# Changing an antibody Fv against a putative DNA-binding prophage protein

Target, a putative DNA-binding prophage protein from Enterobacterales: MSKLTKRMEKLALLAGGSFKTVHDRLRIAGRLSQHLHKLNIQIQDLQHLKSSHIESYVMTRREAGITPRTLQNEMAALRTILAKYGHQKFVQSERIRKKAYG

Starting Fv, with heavy (HC) and light (LC) chains each numbered sequentially: VH: EVQLVESGGGLVQPGGSLRLSCAASGYTPNSLVSHWVRQAPGKGLEWVARVLFVDGDTSYNQKFKGRFTLSVDNSKNTAYLQMNSLRAEDTAVYYCARNLLKWWGQGTLVTVSS VL: DIQMTQSPSSLSASVGDRVTITCRSSQSIDDGNIYKFLHWYQQKPGKAPKLLIYTVSNLESGVPSRFSGSGSGTDFTLTISSLQPEDFATYFCSQRYSTPWTFGQGTKVEIK

Predicted structure:
Amino acid sequence: MSKLTKRMEKLALLAGGSFKTVHDRLRIAGRLSQHLHKLNIQIQDLQHLKSSHIESYVMTRREAGITPRTLQNEMAALRTILAKYGHQKFVQSERIRKKAYG
Amino acid sequence: EVQLVESGGGLVQPGGSLRLSCAASGYTPNSLVSHWVRQAPGKGLEWVARVLFVDGDTSYNQKFKGRFTLSVDNSKNTAYLQMNSLRAEDTAVYYCARNLLKWWGQGTLVTVSS
Amino acid sequence: DIQMTQSPSSLSASVGDRVTITCRSSQSIDDGNIYKFLHWYQQKPGKAPKLLIYTVSNLESGVPSRFSGSGSGTDFTLTISSLQPEDFATYFCSQRYSTPWTFGQGTKVEIK
């Protein structure tokens, strides 16, 4: 388990909420981490996470054919996780929205 | 620039099997999904399925349920389409495509005929 | 499945003509977001499809400005403002709102 994955999981837990909500956040955090690992993006700290990393994840999810509603839910979960570190703006940018829903 | 090359097409009898390959070169790191789209002679385009390179997850057009199977070989940056129980109506050019169907190969012809 | 229906199925036109092709989806491909999941492809004989327009109205890189797209809800239009010799081809609309991703039956644009 990567250091990035452990950090994101810790933030997902600290954000609180119902057991199902926390479980869903952890699953989504793991998927993002796996995605970055597959691309050989070797970041160990959330301060090095860039909006291009989130854009790449969003594009892959959309290309996988997940519904717009499911993607919106994933973005909400990621926003919650990243808000603990101040990165929520990466999920809400107009460029990400345009790529996510086209 | 990504270049996609399909291979494995040919003539096969009804009920037969064929495995298609889609090899990619020059791909960018953000293209981790491979699609197959087919086109019967003189007909339109039909999305067949897609596979994720990250974990091999697949999604199929229900029309092909149980007959077609996708897989990946990450070491070769290659996706495979295994087609079984082939029928005459499966005769088509099969394209691989990536990046939300922006990048297409040249296609490989599958002919199912007695 | 979302069915995509194009009109006309074929047309004959001269160089310089304005050409309009319509595409209708069997349900709205806009789920309350500001973006539409409607795209247009050009295909010449013996070649793979080429993306022309994504998200209703955005031209893909390298596509001439004589191509334009519009529409919303279930009704969409591809327009070629002044037809050129290289534009004689078959055109397809496509939706990527939900799987299976589907295409219109195609519109063949032929020289008159």
């Amino acid at each position: 388990m990567s250091k990035l994955t452990k950090r994101m999981e810790k933030l997902a837990l600290l954000a609180g909420g119902s057991f199902k909500t926390v479980h869903d956040r952890l699953r989504i955090a793991g998927r993002l981490s796996q995605h970055l690992h597959k691309l050989n993006i070797q970041i160990q700290d959330l301060q090095h996470l860039k909006s291009s990393h989130i854009e790449s994840y969003v594009m892959t999810r959309r290309e996988a054919g997940i519904t717009p509603r499911t993607l919106q839910n994933e973005m909400a979960a990621l926003r919650t996780i990243l808000a603990k570190y101040g990165h929520q703006k990466f999920v809400q940018s107009e460029r990400i929205r345009k790529k996510a829903y086209g | 620039e990504v270049q996609l090359v399909e291979s494995g097409g040919g003539l096969v009898q009804p009920g037969g099997s064929l495995r298609l390959s889609c090899a990619a070169s020059g791909y960018t790191p953000n293209s981790l999904v491979s699609h197959w789209v087919r086109q019967a002679p003189g007909k339109g385009l039909e999305w067949v399925a897609r596979v994720l390179f990250v974990d091999g997850d697949t999604s199929y057009n229900q029309k092909f349920k149980g007959r077609f199977t996708l897989s990946v070989d990450n070491s070769k940056n290659t996706a495979y389409l295994q087609m079984n129980s082939l029928r005459a109506e499966d005769t088509a050019v099969y394209y691989c495509a990536r990046n939300l169907l922006k990048w297409w190969g040249q296609g490989t012809l599958v002919t199912v005929s007695s | 499945d979302i069915q995509m229906t194009q009109s006309p199925s074929s047309l004959s036109a001269s160089v310089g003509d304005r050409v309009t092709i319509t595409c209708r989806s069997s349900q709205s491909i806009d789920d309350g977001n500001i973006y539409k999941f409607l795209h247009w492809y050009q295909q010449k004989p013996g070649k793979a499809p080429k993306l022309l327009i994504y998200t209703v109205s955005n031209l893909e890189s390298g596509v001439p400005s004589r191509f334009s797209g519009s529409g919303s809800g279930t009704d969409f239009t591809l327009t070629i403002s002044s037809l050129q010799p290289e534009d004689f081809a078959t055109y397809f609309c496509s939706q990527r709102y939900s799987t299976p991703w589907t295409f219109g039956q195609g519109t063949k644009v032929e020289i008159k």

All structures and binding outcomes here were computed predictions, not laboratory measurements.

## HC L32F/LC Y35F

HC L32F/LC Y35F was expected to be a weaker binder than the starting design. In CDR-H1, Leu32 had rested against target Lys38 and Leu39, whereas the more rigid phenylalanine kept only Leu39. In CDR-L1, position 35 lost its hydroxyl but still lay against target Tyr101. Either change could have been responsible.

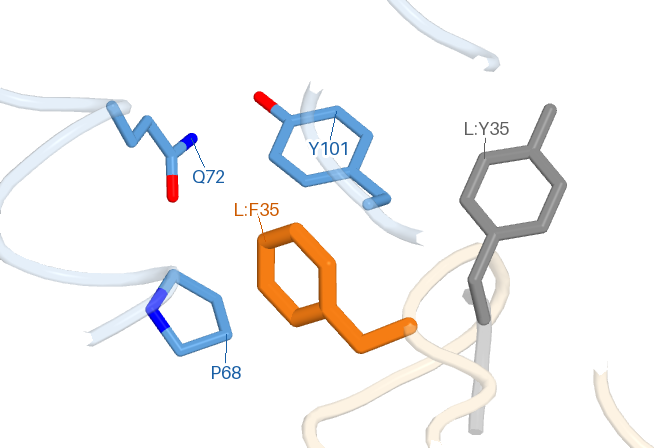
LC Y35F near target Pro68, Gln72 and Tyr101 (blue), with the old binder overlaid on the new pose, old side chain gray and new orange. Only one of the repeated predictions is pictured each time, with dashes for its possible hydrogen bonds; the text goes by what most predictions agree on, which may be fewer bonds.

## HC V33F/D55P and LC Y35F

HC V33F/D55P with LC Y35F gave a much weaker predicted binder than the start. HC Val33 had packed against target Glu63, while HC Asp55 had only grazed target Gln34. The mutant could not be placed reliably, so crowding by phenylalanine or distortion of CDR-H2 by proline remained guesses.

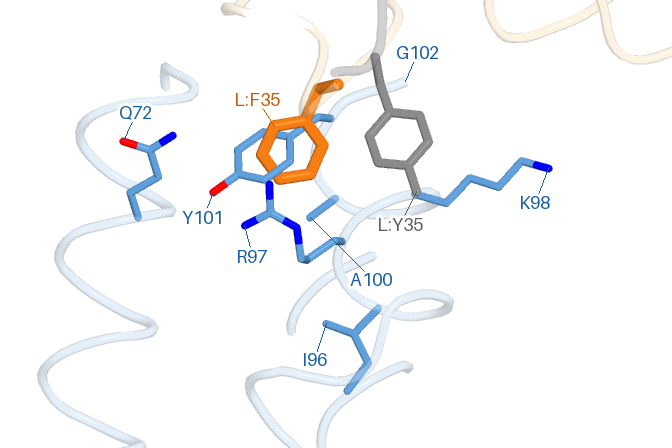
LC Y35F near target Arg97 and Tyr101, with the mutant overlaid on the earlier pose.

## HC P29I/L100F

HC P29I/L100F was expected to be a stronger binder and became the best design so far. In CDR-H3, Phe100 kept leucine's contacts with target Met59, Arg62 and Glu63, including the backbone hydrogen bond to Glu63. HC Ile29, like the proline, only brushed target Leu39, and LC Ile34 gained contact with target Arg97. The larger ring may have filled its site better, although neither change was tested alone.

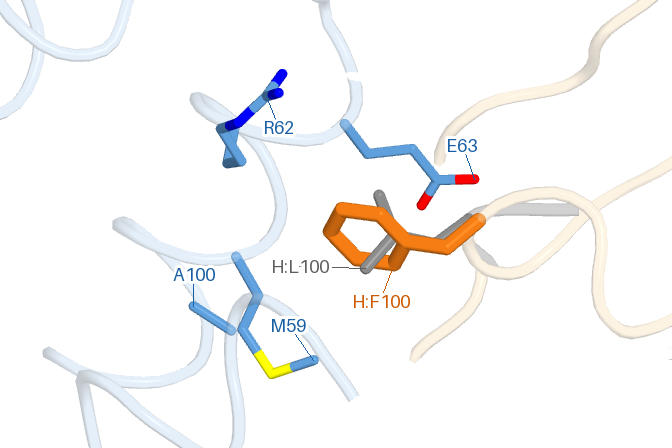
HC L100F among target Met59, Arg62, Glu63 and Ala100.

## HC D55L/LC Y35F

Adding HC D55L/LC Y35F to that design was expected to make a weaker binder. HC Leu55 packed against target Gln34 and Lys38, where aspartate had made little contact. LC Phe35 kept target Tyr101 but exchanged Arg97 for Pro68, and LC Ile34 also left Arg97. The new packing apparently did not repay the losses.

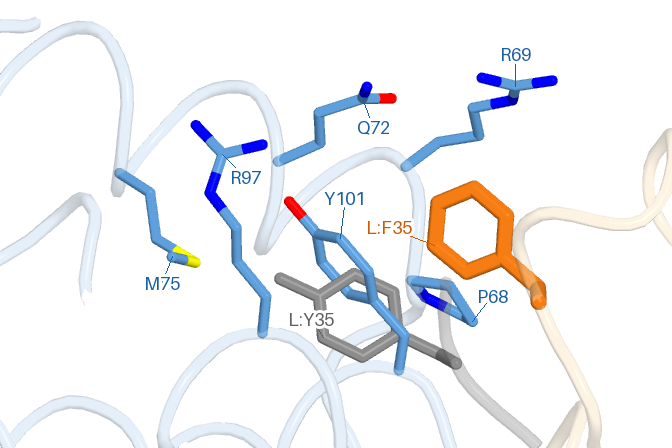
LC Y35F near target Pro68, Arg97 and Tyr101.

## HC L32F/L52F

For HC L32F/L52F, the prediction was a much weaker binder than the best design so far. The leucines had touched target Leu39 and Ala64, respectively. Two rings may have been too bulky, but no dependable binding arrangement emerged to show this.

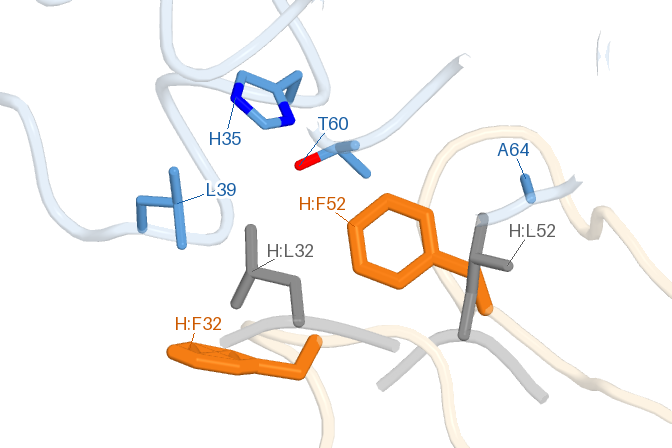
HC L32F/L52F near target His35, Leu39, Thr60 and Ala64.

## LC R96Y/Y97E

LC R96Y/Y97E, in CDR-L3, was expected to bind more weakly and was dropped. LC Tyr96 lost the backbone hydrogen bond to target Arg62, and LC Glu97 gave up tyrosine's packing on target Pro68. The antibody shifted, also separating LC Phe37 from Pro68. A charged carboxylate was probably a poor substitute for a ring beside proline.

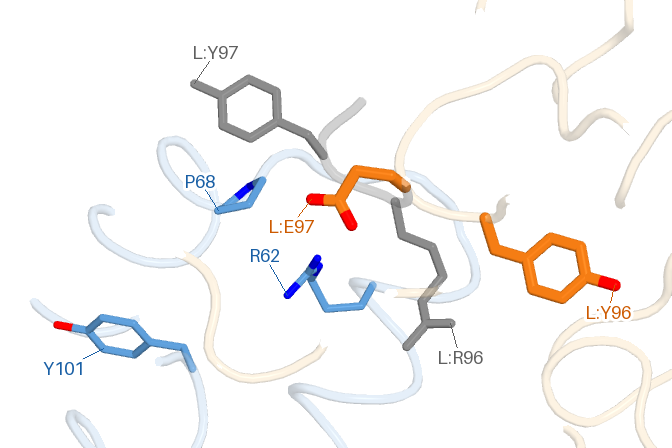
LC R96Y/Y97E near target Arg62, Pro68 and Tyr101.

## LC T99Q/W101N

A weaker binder was also predicted for LC T99Q/W101N. Where threonine had only skimmed target Gly65, LC Gln99 packed against it and hydrogen-bonded to the backbone of Glu63 and Ala64. However, LC Asn101 lost tryptophan's contact with target Glu63. That broad aromatic surface may have been worth more than the added hydrogen bonds.

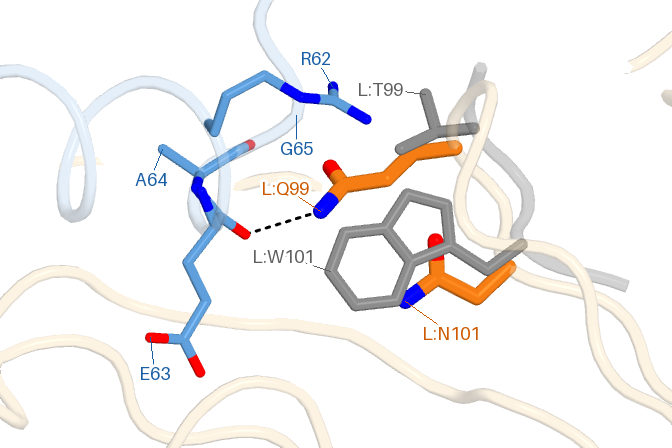
LC T99Q/W101N beside target Glu63, Ala64 and Gly65.

## HC L52F/V54L

HC L52F/V54L was expected to be a much weaker binder than the best design so far. In CDR-H2, position 52 switched from target Ala64 to Thr60, and position 54 added target Leu39 to its Lys38 contact. LC Ile34 lost target Arg97. As with the earlier Phe52 mutant, the result suggested limited room for bulk.

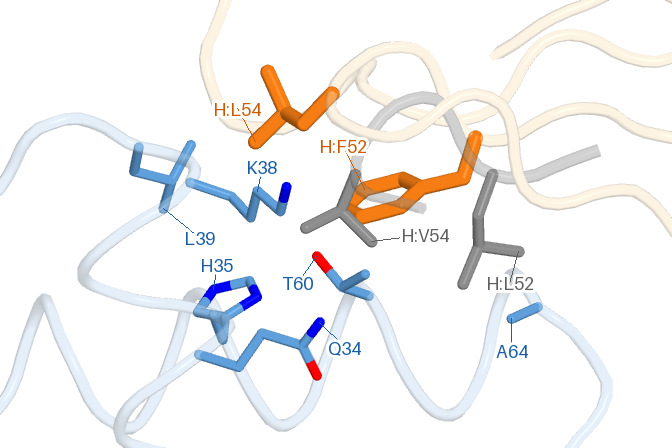
HC L52F/V54L near target Lys38, Leu39, Thr60 and Ala64.

## HC L32V/V54G

HC L32V/V54G shortened two side chains and gave a much weaker predicted binder. HC Val32 no longer reached target Leu39, and HC Gly54 had no side chain to lay against target Lys38. HC Phe53 picked up contacts with target Lys38 and Thr60, apparently without compensating.

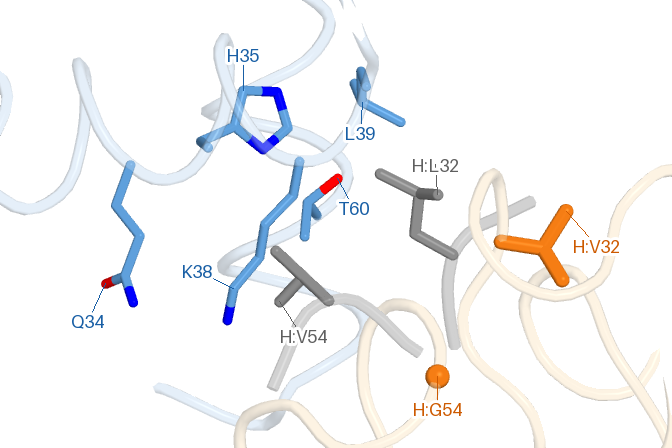
HC L32V/V54G near target Gln34, Lys38 and Leu39.

## HC F100H and LC F37L/R96I

Combining HC F100H with LC F37L/R96I was expected to weaken binding greatly. HC His100 kept the backbone bond to target Glu63 but packed only against Met59. LC Leu37 lost target Pro68 and Tyr101, LC Ile96 lost the bond to target Arg62, and the antibody shifted. Removing two phenyl rings plausibly loosened the central packing.

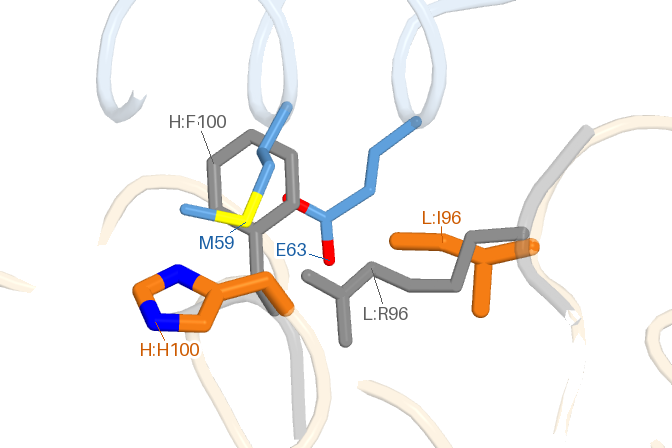
HC F100H/LC R96I near target Met59 and Glu63, with the old binder overlaid on the new pose.

## HC V33L/LC R96K

HC V33L/LC R96K, two conservative changes, produced a much weaker predicted binder. LC Lys96 preserved the backbone bond to target Arg62. HC Leu33 kept target Glu63 and reached Ala64, which HC Leu52 no longer touched. Crowding was possible, but the contacts did not explain so large a drop.

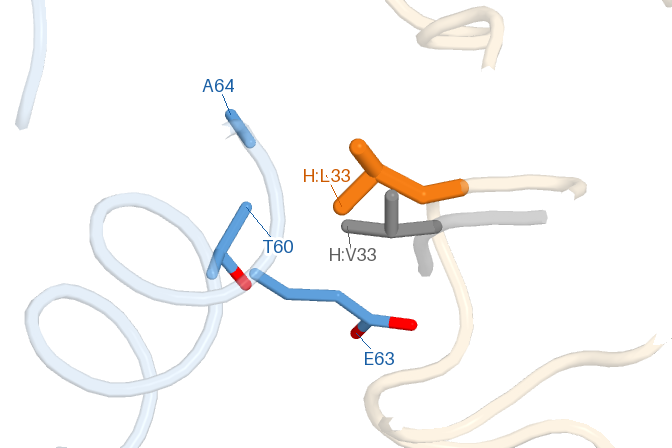
HC V33L near target Thr60, Glu63 and Ala64.

## HC L52N/N99F and LC I34G

HC L52N/N99F with LC I34G was expected to be a stronger binder, and all three changes were carried forward. HC Phe99 retained asparagine's backbone bond to target Glu63 and added packing on Met59, whose sulfur-containing side chain suits aromatic partners. HC Asn52 barely reached target Ala64, and LC Gly34 gave up target Arg97. Meanwhile, HC Ile29 engaged target Leu39, Ser52 and Ser56. The gains seemingly outweighed the losses, though no change could be credited alone.

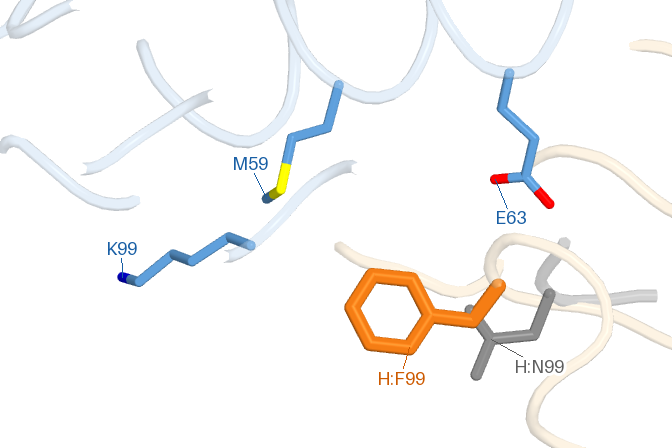
HC N99F near target Met59, Glu63 and Lys99.

## HC R98S/LC N33L

Against this new best design so far, HC R98S/LC N33L was expected to be a much weaker binder. LC Leu33 lost asparagine's contact with target Arg97. HC position 98 scarcely touched the target before or after, yet contacts rearranged in CDR-H1 and CDR-H2. The arginine may have supported the loops from within the antibody.

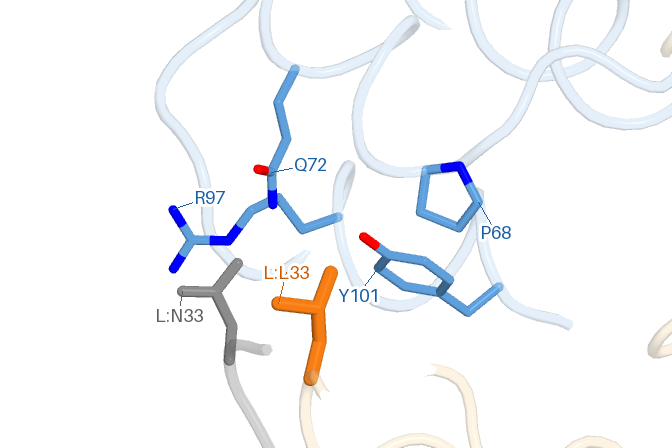
LC N33L near target Pro68, Gln72 and Arg97.

## HC F100Y/LC F37Y

HC F100Y/LC F37Y left predicted binding about the same and was not kept. HC Tyr100 preserved phenylalanine's contacts and added a hydrogen bond to the backbone of target Met59. LC Tyr37 kept target Pro68 but traded Tyr101 for Gly102. The cost of taking hydroxyls out of water may have offset any gain.

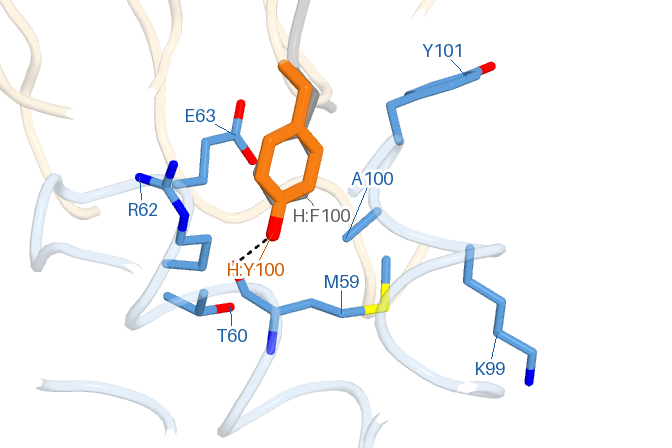
HC F100Y among target Met59, Arg62, Glu63 and Ala100.

## HC F99I and LC D31S/F37I

HC F99I with LC D31S/F37I was expected to be a weaker binder. HC Ile99 kept the backbone bond to target Glu63 but lost Met59. LC Ser31 gave up the salt bridge to target Arg97, and LC Ile37 lost target Pro68 and Tyr101. HC Ile29 also shed its recent contacts. Branched side chains seemed poor replacements for flat rings, although the missing charge could also have mattered.

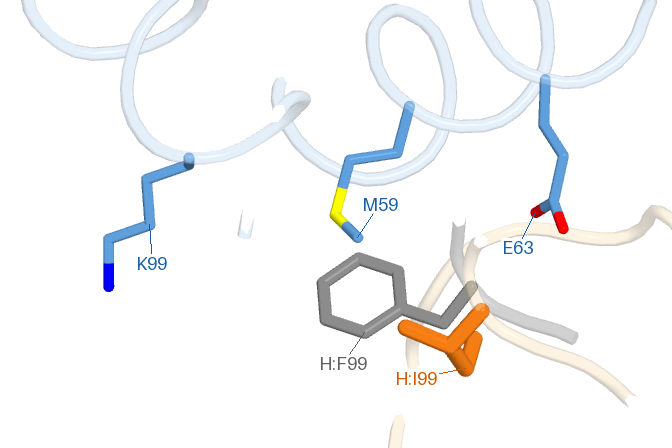
HC F99I near target Met59, Glu63 and Lys99.

## HC N30Y/LC F37Y

HC N30Y/LC F37Y gave a stronger predicted binder, and both changes were kept. HC Asn30 had only grazed the target, whereas Tyr30 lay along its helix at Ser52, Glu55, Ser56 and Met59 and hydrogen-bonded to Glu55. LC Tyr37 kept target Pro68 and exchanged Tyr101 packing for a hydrogen bond to Arg97. Since LC F37Y had appeared in a neutral mutant, HC Tyr30 was the likelier contributor, though it was never isolated.

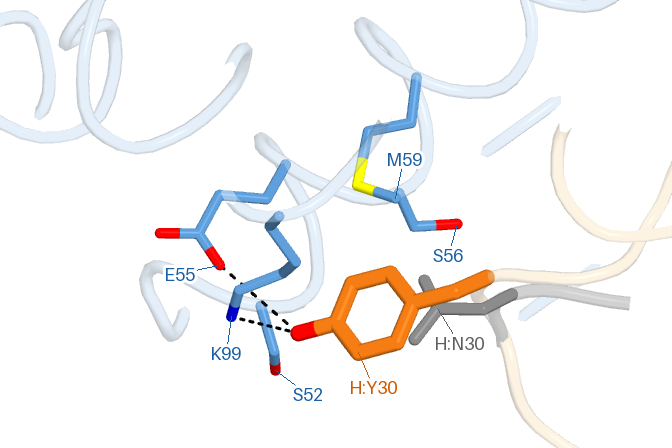
HC N30Y beside target Ser52, Glu55, Ser56 and Met59.

## The best design overall

The best design carried HC P29I/N30Y/L52N/N99F/L100F and LC I34G/F37Y, and was expected to be a much stronger binder than the start, with a confidently modelled interface.

Final sequence: VH: EVQLVESGGGLVQPGGSLRLSCAASGYTIYSLVSHWVRQAPGKGLEWVARVNFVDGDTSYNQKFKGRFTLSVDNSKNTAYLQMNSLRAEDTAVYYCARFFLKWWGQGTLVTVSS VL: DIQMTQSPSSLSASVGDRVTITCRSSQSIDDGNGYKYLHWYQQKPGKAPKLLIYTVSNLESGVPSRFSGSGSGTDFTLTISSLQPEDFATYFCSQRYSTPWTFGQGTKVEIK

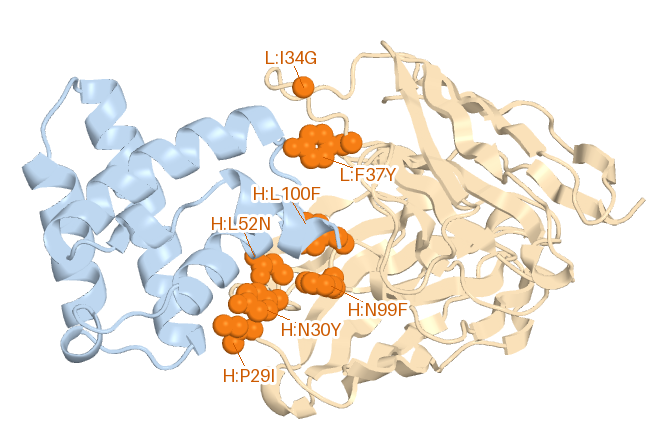
The final complex, with the target pale blue, the binder pale orange and changed side chains as orange spheres.

## What this target wants from a binder

The predictions favored aromatic side chains around target Met59: HC Tyr30, Phe99 and Phe100. Nearby, target Glu63 was held by hydrogen bonds from HC His35 and the CDR-H3 backbone, with compact HC Val33 and broad LC Trp101 packed against it.

On the light chain, they favored rings at 37 and 97 against target Pro68, and acidic or hydrogen-bonding partners for target Arg97, supplied by LC Asp31, Tyr35 and Tyr37. Near target Lys38 and Leu39, modest aliphatic residues at HC 29, 32 and 54 fared best.

The predictions disfavored mutants that enlarged HC 33 or 52, resized HC 32 or 54, replaced HC Arg98 or LC Arg96, removed the LC Tyr35 hydroxyl, or stripped away interface rings. Because changes always came in groups, these preferences remained inferences, and extra contacts alone did not ensure stronger predicted binding.